Student: How does a nanobody grip a site where greasy helical side chains lie beside a strand's polar backbone, with acidic residues scattered around both? The target is a phage head-tail connector protein from Bacillaceae.

Its sequence is: MEVQQVKDILTIKNDKHDVYLTAVLPLFEEKIKKRANNRFLNKDGTEELPVDLQHTLAKWIEWDMNTKAGLESRRMGDVSYNYDNEMPDFVKRDIAPHRKLRFV

The starting nanobody is: DVQLVESGGGLVQPGGSLRLSCAASGRTFSSNTMGWFRQAPGKEREFVVAIRGDGKTRDAVSLEGRFTISRDNAKNTVYLQINSLRPEDTAVYYCASVEIVPIDSSGRYRLSQYWGQGTLVTVSS

The predicted pose of the binder on its target:
Amino acid sequence: MEVQQVKDILTIKNDKHDVYLTAVLPLFEEKIKKRANNRFLNKDGTEELPVDLQHTLAKWIEWDMNTKAGLESRRMGDVSYNYDNEMPDFVKRDIAPHRKLRFV
Amino acid sequence: DVQLVESGGGLVQPGGSLRLSCAASGRTFSSNTMGWFRQAPGKEREFVVAIRGDGKTRDAVSLEGRFTISRDNAKNTVYLQINSLRPEDTAVYYCASVEIVPIDSSGRYRLSQYWGQGTLVTVSS
Repeated sequence: MEVQQVKDILTIKNDKHDVYLTAVLPLFEEKIKKRANNRFLNKDGTEELPVDLQHTLAKWIEWDMNTKAGLESRRMGDVSYNYDNEMPDFVKRDIAPHRKLRFV
Repeated sequence: DVQLVESGGGLVQPGGSLRLSCAASGRTFSSNTMGWFRQAPGKEREFVVAIRGDGKTRDAVSLEGRFTISRDNAKNTVYLQINSLRPEDTAVYYCASVEIVPIDSSGRYRLSQYWGQGTLVTVSS
């Protein structure tokens, strides 16, 4: 999934968050795939989230950005955040229909 | 505890080219997402371009592809190539780094963002 797809879903018109989005998008996508126990492989070997999970990923990123909104005013200095929130319940709910069973 | 030092700014003529460098100190440069921002006098800071550790790039649409980022992980350095310079490109250019470090196996992480002090680019009329 690409940064522009996230911005389109969220109707973000500016580039203020593009470094953040570029950094975190692969992390959040990997967490969805791991929780689903599903790589969502296409026939050509590429990985692609189904459309409903693409929207879920974008909404999760929006939620994460809103949690950190008060920290943008400190951009001219070094900033470190501890991100200790669990995956939100709405994300877990949306993943559940896509989960693959584990055997052995 | 990443330190970023920009260099390569200066006075240039319109239509010229310039290459900025950002040297990083720290142990995790190759996995960090690096980026460039700029701030013109009296304006808000704006995004220019970013590059992930795997080499994937993203650039600001409004800058029409005149800005190219690259990285040299062996030298812990990221570069900004600016072509077809215009007077409106006059700004202080800042290097940024985003580090994501897992805290534990539960999926928690620390996000750290680092900034350089900036390098001034002036495009004379």

Tutor: It has to cover nonpolar surface while giving polar groups partners. All structures and outcomes here are computed, and none comes from experiment. Numbering runs sequentially along each chain, not by an antibody scheme, and every swap is made in the binder, on the best design so far.

Student: The first round is Ser112Asp/Tyr114Gly, in CDR3. What happens?

Tutor: Ser112 hydrogen-bonds to target Ser80, and Tyr114 rests against target Asp78. Predicted binding is essentially unchanged, so the starting design stays. Both new residues only graze those partners, and two backbone hydrogen bonds to the target strand disappear, while binder Leu111 gains target Val24. The contacts don't explain why the losses cost so little.

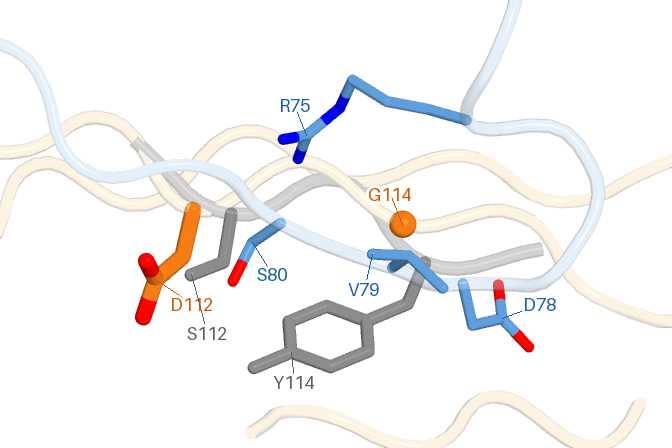
Ser112Asp/Tyr114Gly near target Asp78 and Ser80, with old side chains gray, new ones orange and target residues blue. The close-ups each come from a single predicted structure, whose polar contacts are dashed; the text counts only contacts that most of the models share.

Student: What about Arg108Tyr/Ser112His?

Tutor: Arg108 in CDR3 lies against target Asp84, and Ser112 has its bond to target Ser80. The pair scores below the starting design. No reliable binding arrangement emerges, and neither swap can be blamed alone.

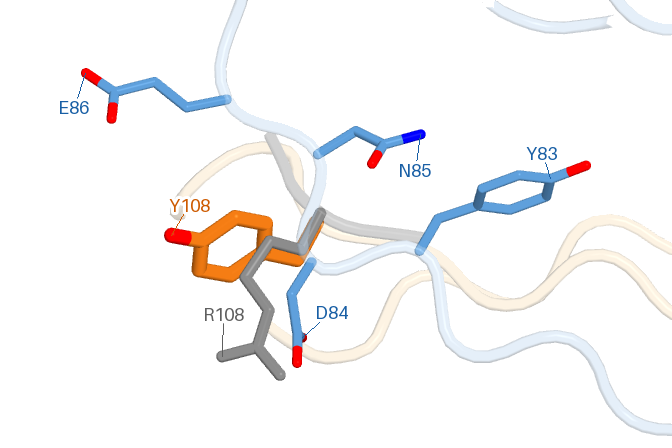
Arg108Tyr beside target Tyr83, Asp84, Asn85 and Glu86.

Student: And Arg52Tyr, in CDR2?

Tutor: Arg52 touches Thr22 and Pro26 on a target helix. Computed binding goes down sharply. The binder cannot be placed with confidence, so it is only a guess that a rigid ring fits poorly where the flexible arginine lies.

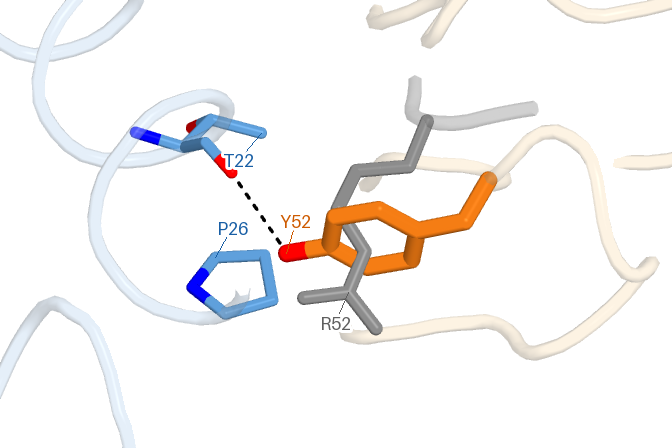
Arg52Tyr with target Thr22 and Pro26.

Student: What does Gln113Leu do?

Tutor: Gln113, in CDR3, pairs its backbone with that of target Val79. Predicted binding is improved, and the swap is carried forward. The backbone bond persists, while binder Val98 loses touch with target Val19. Leucine may suit the nonpolar surroundings, but no new contact accounts for the gain.

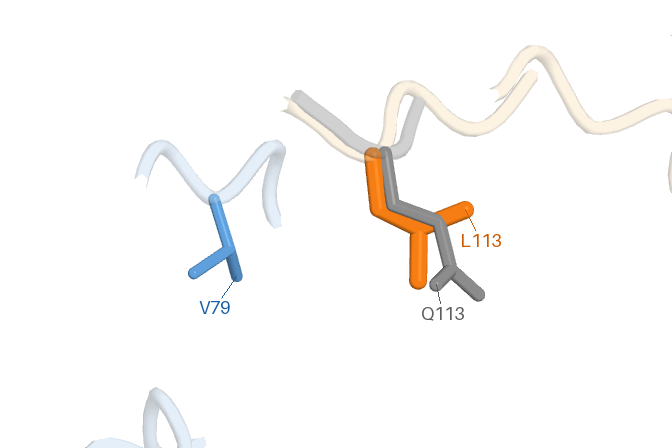
Gln113Leu next to target Val79.

Student: How does Arg58Tyr/Leu111Val fare?

Tutor: Arg58, in CDR2, touches target Val3, hydrogen-bonds to target Gln4 and forms a salt bridge with target Asp18, but sits near the target's positive Lys7. Leu111, in CDR3, touches target Tyr20 and pairs backbones with target Tyr81. The variant is superior by the score and becomes the best design so far.

Tyr58 still lies against target Val3 and Asp18. The binder shifts, and Val111 pairs with target Tyr83, two residues along the strand. Binder Ala50, Val98 and Ile103 pick up target Thr22, Val19 and Asp84, respectively. Relief of charge repulsion may help, as may valine's preference for strands, but the two effects can't be separated.

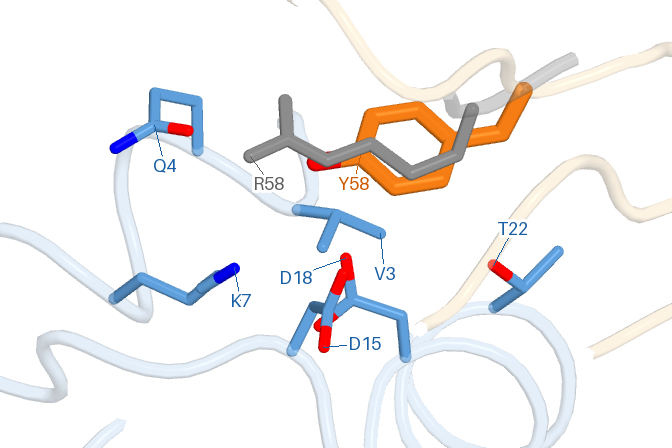
Arg58Tyr among target Val3, Gln4, Lys7 and Asp18.

Student: What comes of Ser112Gly in that arrangement?

Tutor: Ser112 now only brushes target Tyr81 and Asn82. Predicted binding is greatly reduced, with no dependable placement of the binder. Glycine's flexibility may loosen the stretch that pairs with the target strand.

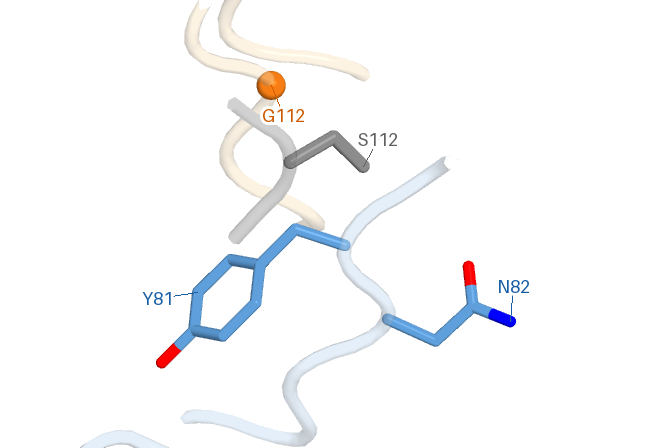
Ser112Gly near target Tyr81 and Asn82.

Student: And Arg108Lys?

Tutor: Arg108 skims target Asp84, Asn85 and Glu86. The variant scores about level with the best design so far and isn't kept. Lysine settles against target Glu86, so perhaps either flexible, positive side chain suits this acidic patch.

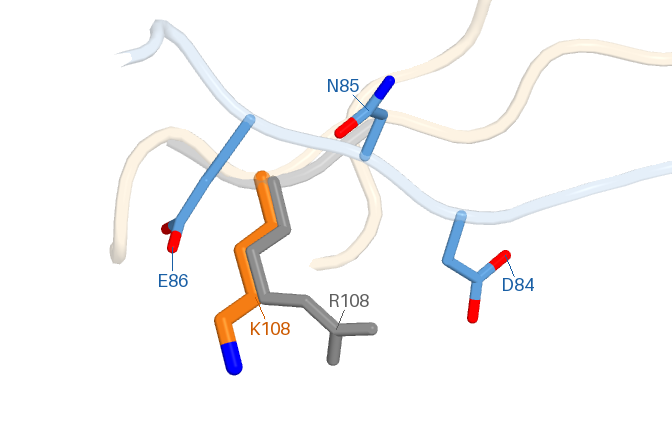
Arg108Lys alongside target Asp84, Asn85 and Glu86.

Student: What about Ser112Leu?

Tutor: It replaces the serine's faint contact with target Tyr81 and Asn82, and computed binding goes down a long way. Leucine reaches target Ser80. Binder Tyr109 gains target Leu27 and Tyr83 but loses hydrogen bonds to target Trp60 and Asp64, which suggests that the added bulk disturbs the loop.

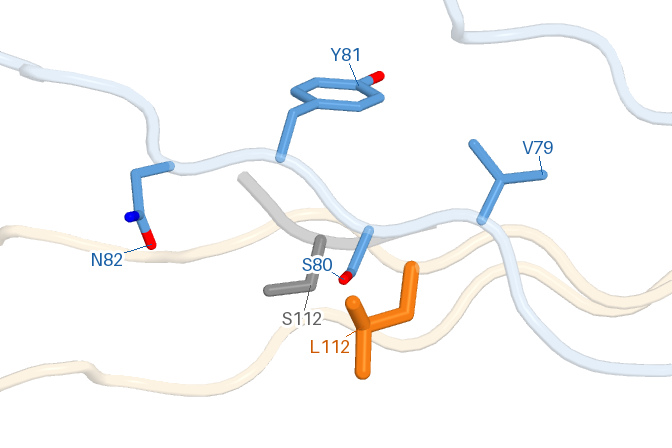
Ser112Leu with target Val79, Ser80, Tyr81 and Asn82.

Student: And Ser112Lys?

Tutor: The same serine, at the fringe of target Tyr81 and Asn82, becomes long and positive. This scores far below the best design so far and gives no trustworthy complex. Serine's sparse contacts don't explain that sensitivity; it may support the loop's shape.

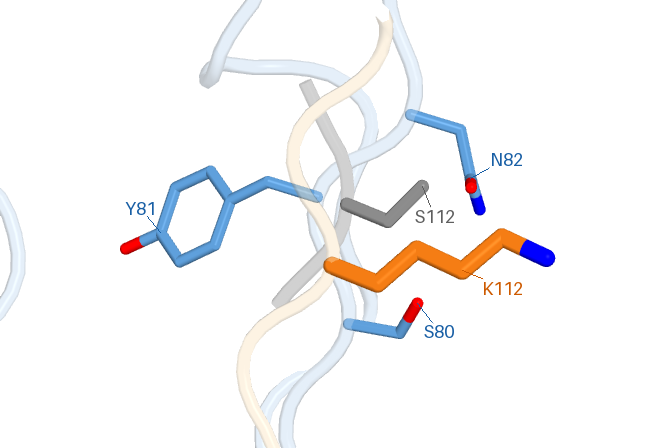
Ser112Lys near target Ser80, Tyr81 and Asn82.

Student: What happens with Tyr109Trp?

Tutor: Tyr109, in CDR3, nestles among target Phe28, Trp60, Asn85 and Glu86. It hydrogen-bonds to target Trp60 and Asp64 and pairs backbones with Asn85. The swap is far inferior by the score. Tryptophan adds contact with target Leu27 and Lys31 but lacks the bonds to Trp60 and Asp64. Extra surface apparently can't replace the tyrosine hydroxyl.

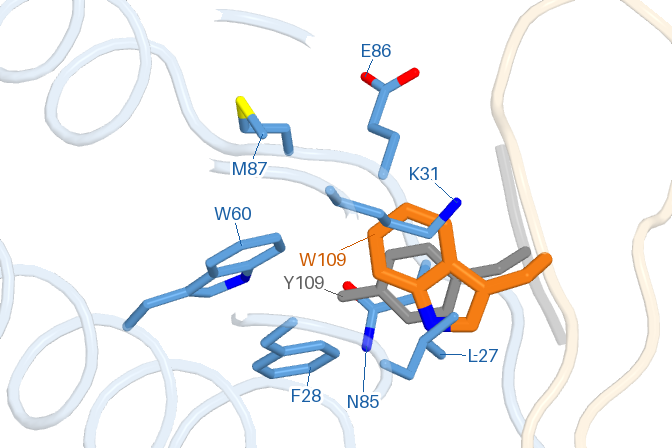
Tyr109Trp among target Leu27, Phe28, Lys31 and Trp60.

Student: How about its neighbor, with Arg110Lys?

Tutor: Arg110 makes a salt bridge to target Asp84. Predicted binding is much reduced. Lysine merely grazes target Ser80, Tyr81 and Asn82, the binder shifts, and its Tyr109 loses target Phe28 and the bond to Trp60. Arginine's reach and forked tip probably matter here, beyond its charge.

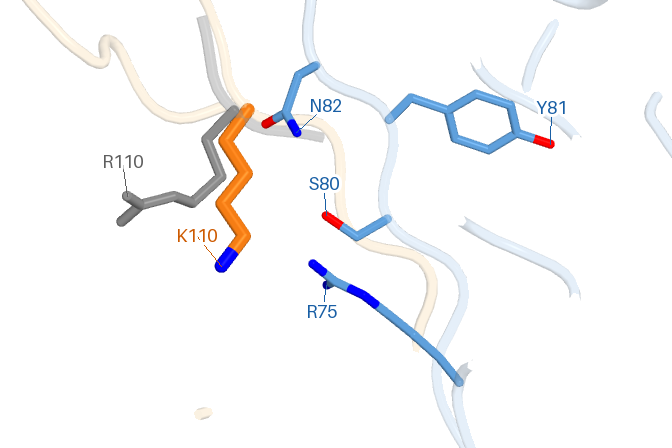
Arg110Lys near target Ser80, Tyr81 and Asn82, with the old binder laid onto the new pose.

Student: What does Leu113Glu bring?

Tutor: Leu113 now lies against target Tyr81 and pairs with its backbone. Computed binding goes up, making this the best design so far. Glutamate keeps both contacts and adds a hydrogen bond to Tyr81, while binder Arg45 gains a salt bridge to target Asp78. These polar links plausibly outweigh binder Val111's lost contact with target Tyr20.

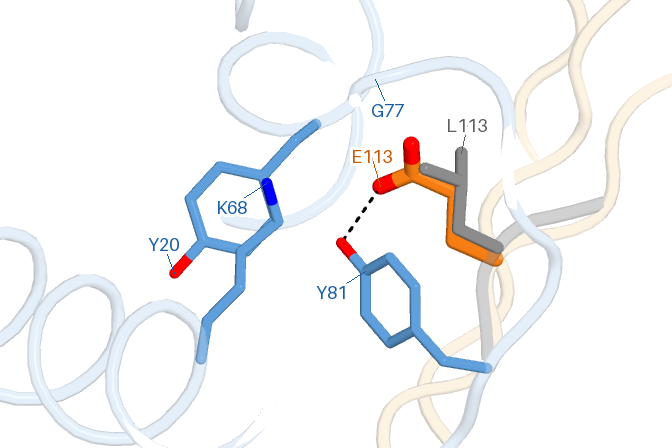
Leu113Glu with target Tyr20, Lys68 and Tyr81.

Student: What is the result of Ala50Asn/Glu113Met?

Tutor: Ala50, in CDR2, touches target Thr22, and Glu113 has those bonds to target Tyr81. The pair scores far below the best design so far. Asn50 hydrogen-bonds to target Thr22 and the backbone of target Asp18, but Met113 leaves Tyr81 for target Val19, and binder Trp115 loses target Asp78 and Ser80. Disrupted strand pairing is a likely cause, though neither swap is isolated.

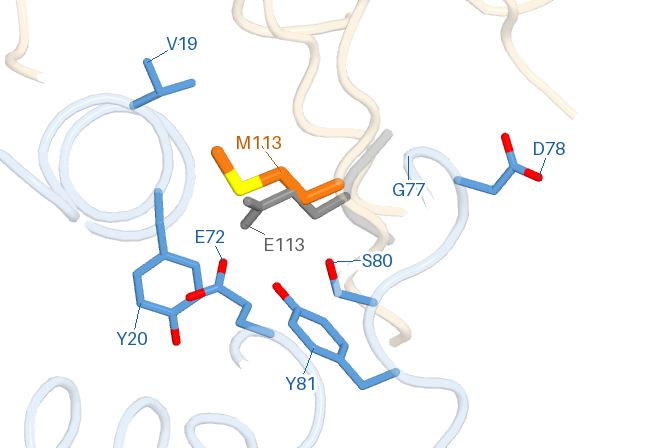
Glu113Met amid target Val19, Tyr20, Ser80 and Tyr81.

Student: And Val111Leu/Glu113Ser?

Tutor: Val111 and Glu113 lie against target Tyr83 and Tyr81, respectively, each paired backbone to backbone. Predicted binding is strongly reduced. The pairing survives and Leu111 adds target Tyr20 and Tyr81, but the extra hydrogen bond to Tyr81 goes, as does binder Tyr109's bond to target Trp60. Leucine's bulk, serine's short reach or both could be responsible.

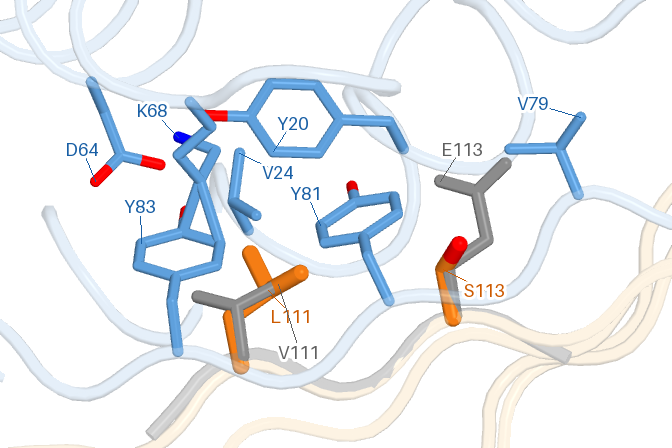
Val111Leu/Glu113Ser beside target Tyr20, Tyr81 and Tyr83.

Student: What about Ile100Phe?

Tutor: Ile100, in CDR3, covers Ala23, Val24 and Leu27 on the target helix. Computed binding goes down steeply. The ring keeps Leu27 but trades the other two for target Phe28 and Lys31, and binder Arg45 loses its salt bridge. Phenylalanine seems too large for the spot isoleucine fills.

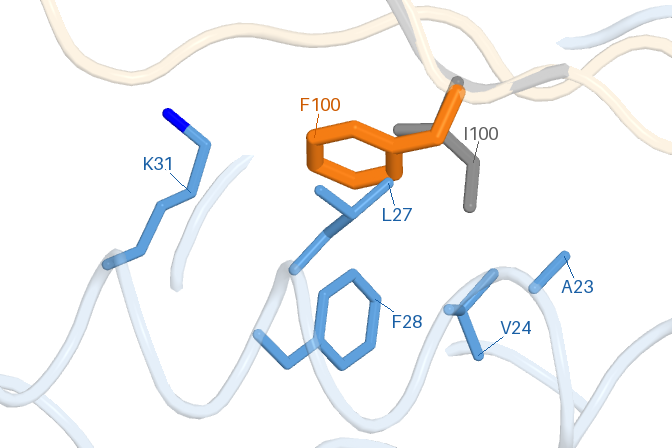
Ile100Phe with target Ala23, Val24, Leu27, Phe28 and Lys31.

Student: How does Tyr109Gly turn out?

Tutor: It removes the side chain that touches target Phe28 and bonds to target Trp60 and Asp64. By the score it is far inferior, and the binder's position becomes uncertain. Lost anchoring and a floppier loop may both contribute.

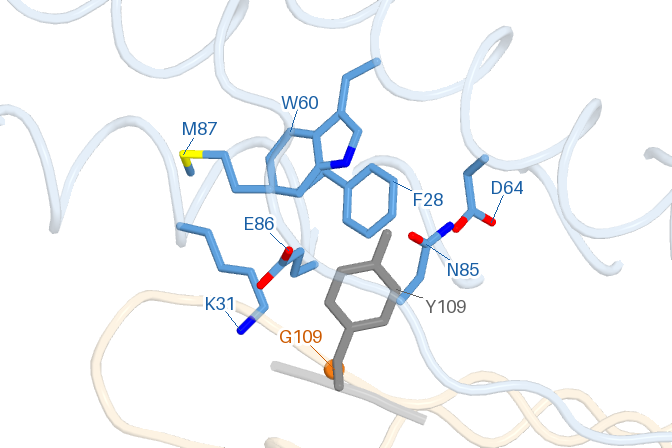
Tyr109Gly near target Phe28, Trp60 and Asp64, with the variant laid onto the earlier design's pose.

Student: And Gly35Ala, in CDR1?

Tutor: Gly35 is just within reach of target Val19. Predicted binding is reduced by a wide margin. The new methyl meets Val19, but binder Phe37, Ala50 and Val98 lose target Lys16, Thr22 and Tyr20, respectively. It may act as a wedge, holding the helix away.

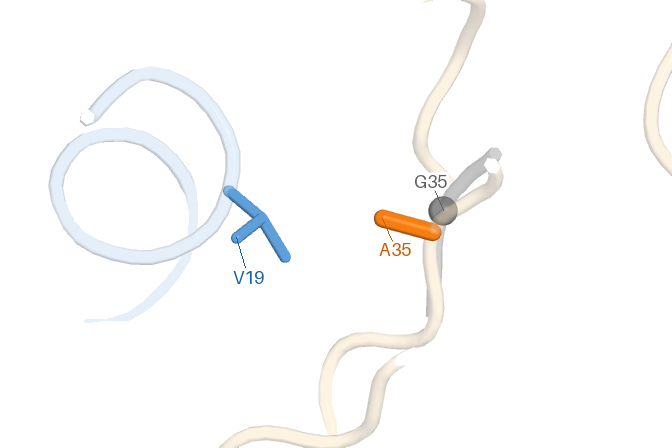
Gly35Ala next to target Val19.

Student: Which design is best overall?

Tutor: The one carrying Arg58Tyr/Leu111Val/Gln113Glu. It scores far above the start, and its interface is predicted with confidence.

Its sequence is: DVQLVESGGGLVQPGGSLRLSCAASGRTFSSNTMGWFRQAPGKEREFVVAIRGDGKTYDAVSLEGRFTISRDNAKNTVYLQINSLRPEDTAVYYCASVEIVPIDSSGRYRVSEYWGQGTLVTVSS

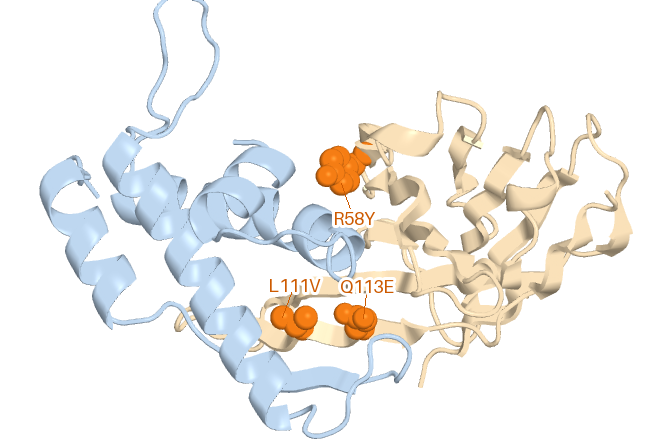
The whole final complex, target pale blue and binder pale orange, with the Arg58Tyr/Leu111Val/Gln113Glu side chains as orange spheres.

Student: So what does this target want from a binder?

Tutor: The predictions favor a CDR3 running along the target strand, with binder Tyr109, Val111 and Glu113 pairing backbones with target Asn85, Tyr83 and Tyr81. They favor side chains that add specific polar links: tyrosine at 109 for target Trp60 and Asp64, arginine at 110 for target Asp84, and glutamate at 113 for target Tyr81. The binder's framework Arg45 and Trp115 hold target Asp78.

Against the helices, they favor a close fit from binder Phe37, Phe47, Val98 and Ile100, with glycine leaving room at 35 and arginine kept at 52. Binder Tyr58 and Val111 are supported only as a pair, and 108 accepts lysine or arginine.

They argue against added bulk at 35 or 100, tyrosine at 52, lysine at 110, and replacing Tyr109 or, in this arrangement, Ser112. A new local contact is often a poor trade in these models when it displaces hydrogen bonds or packing elsewhere.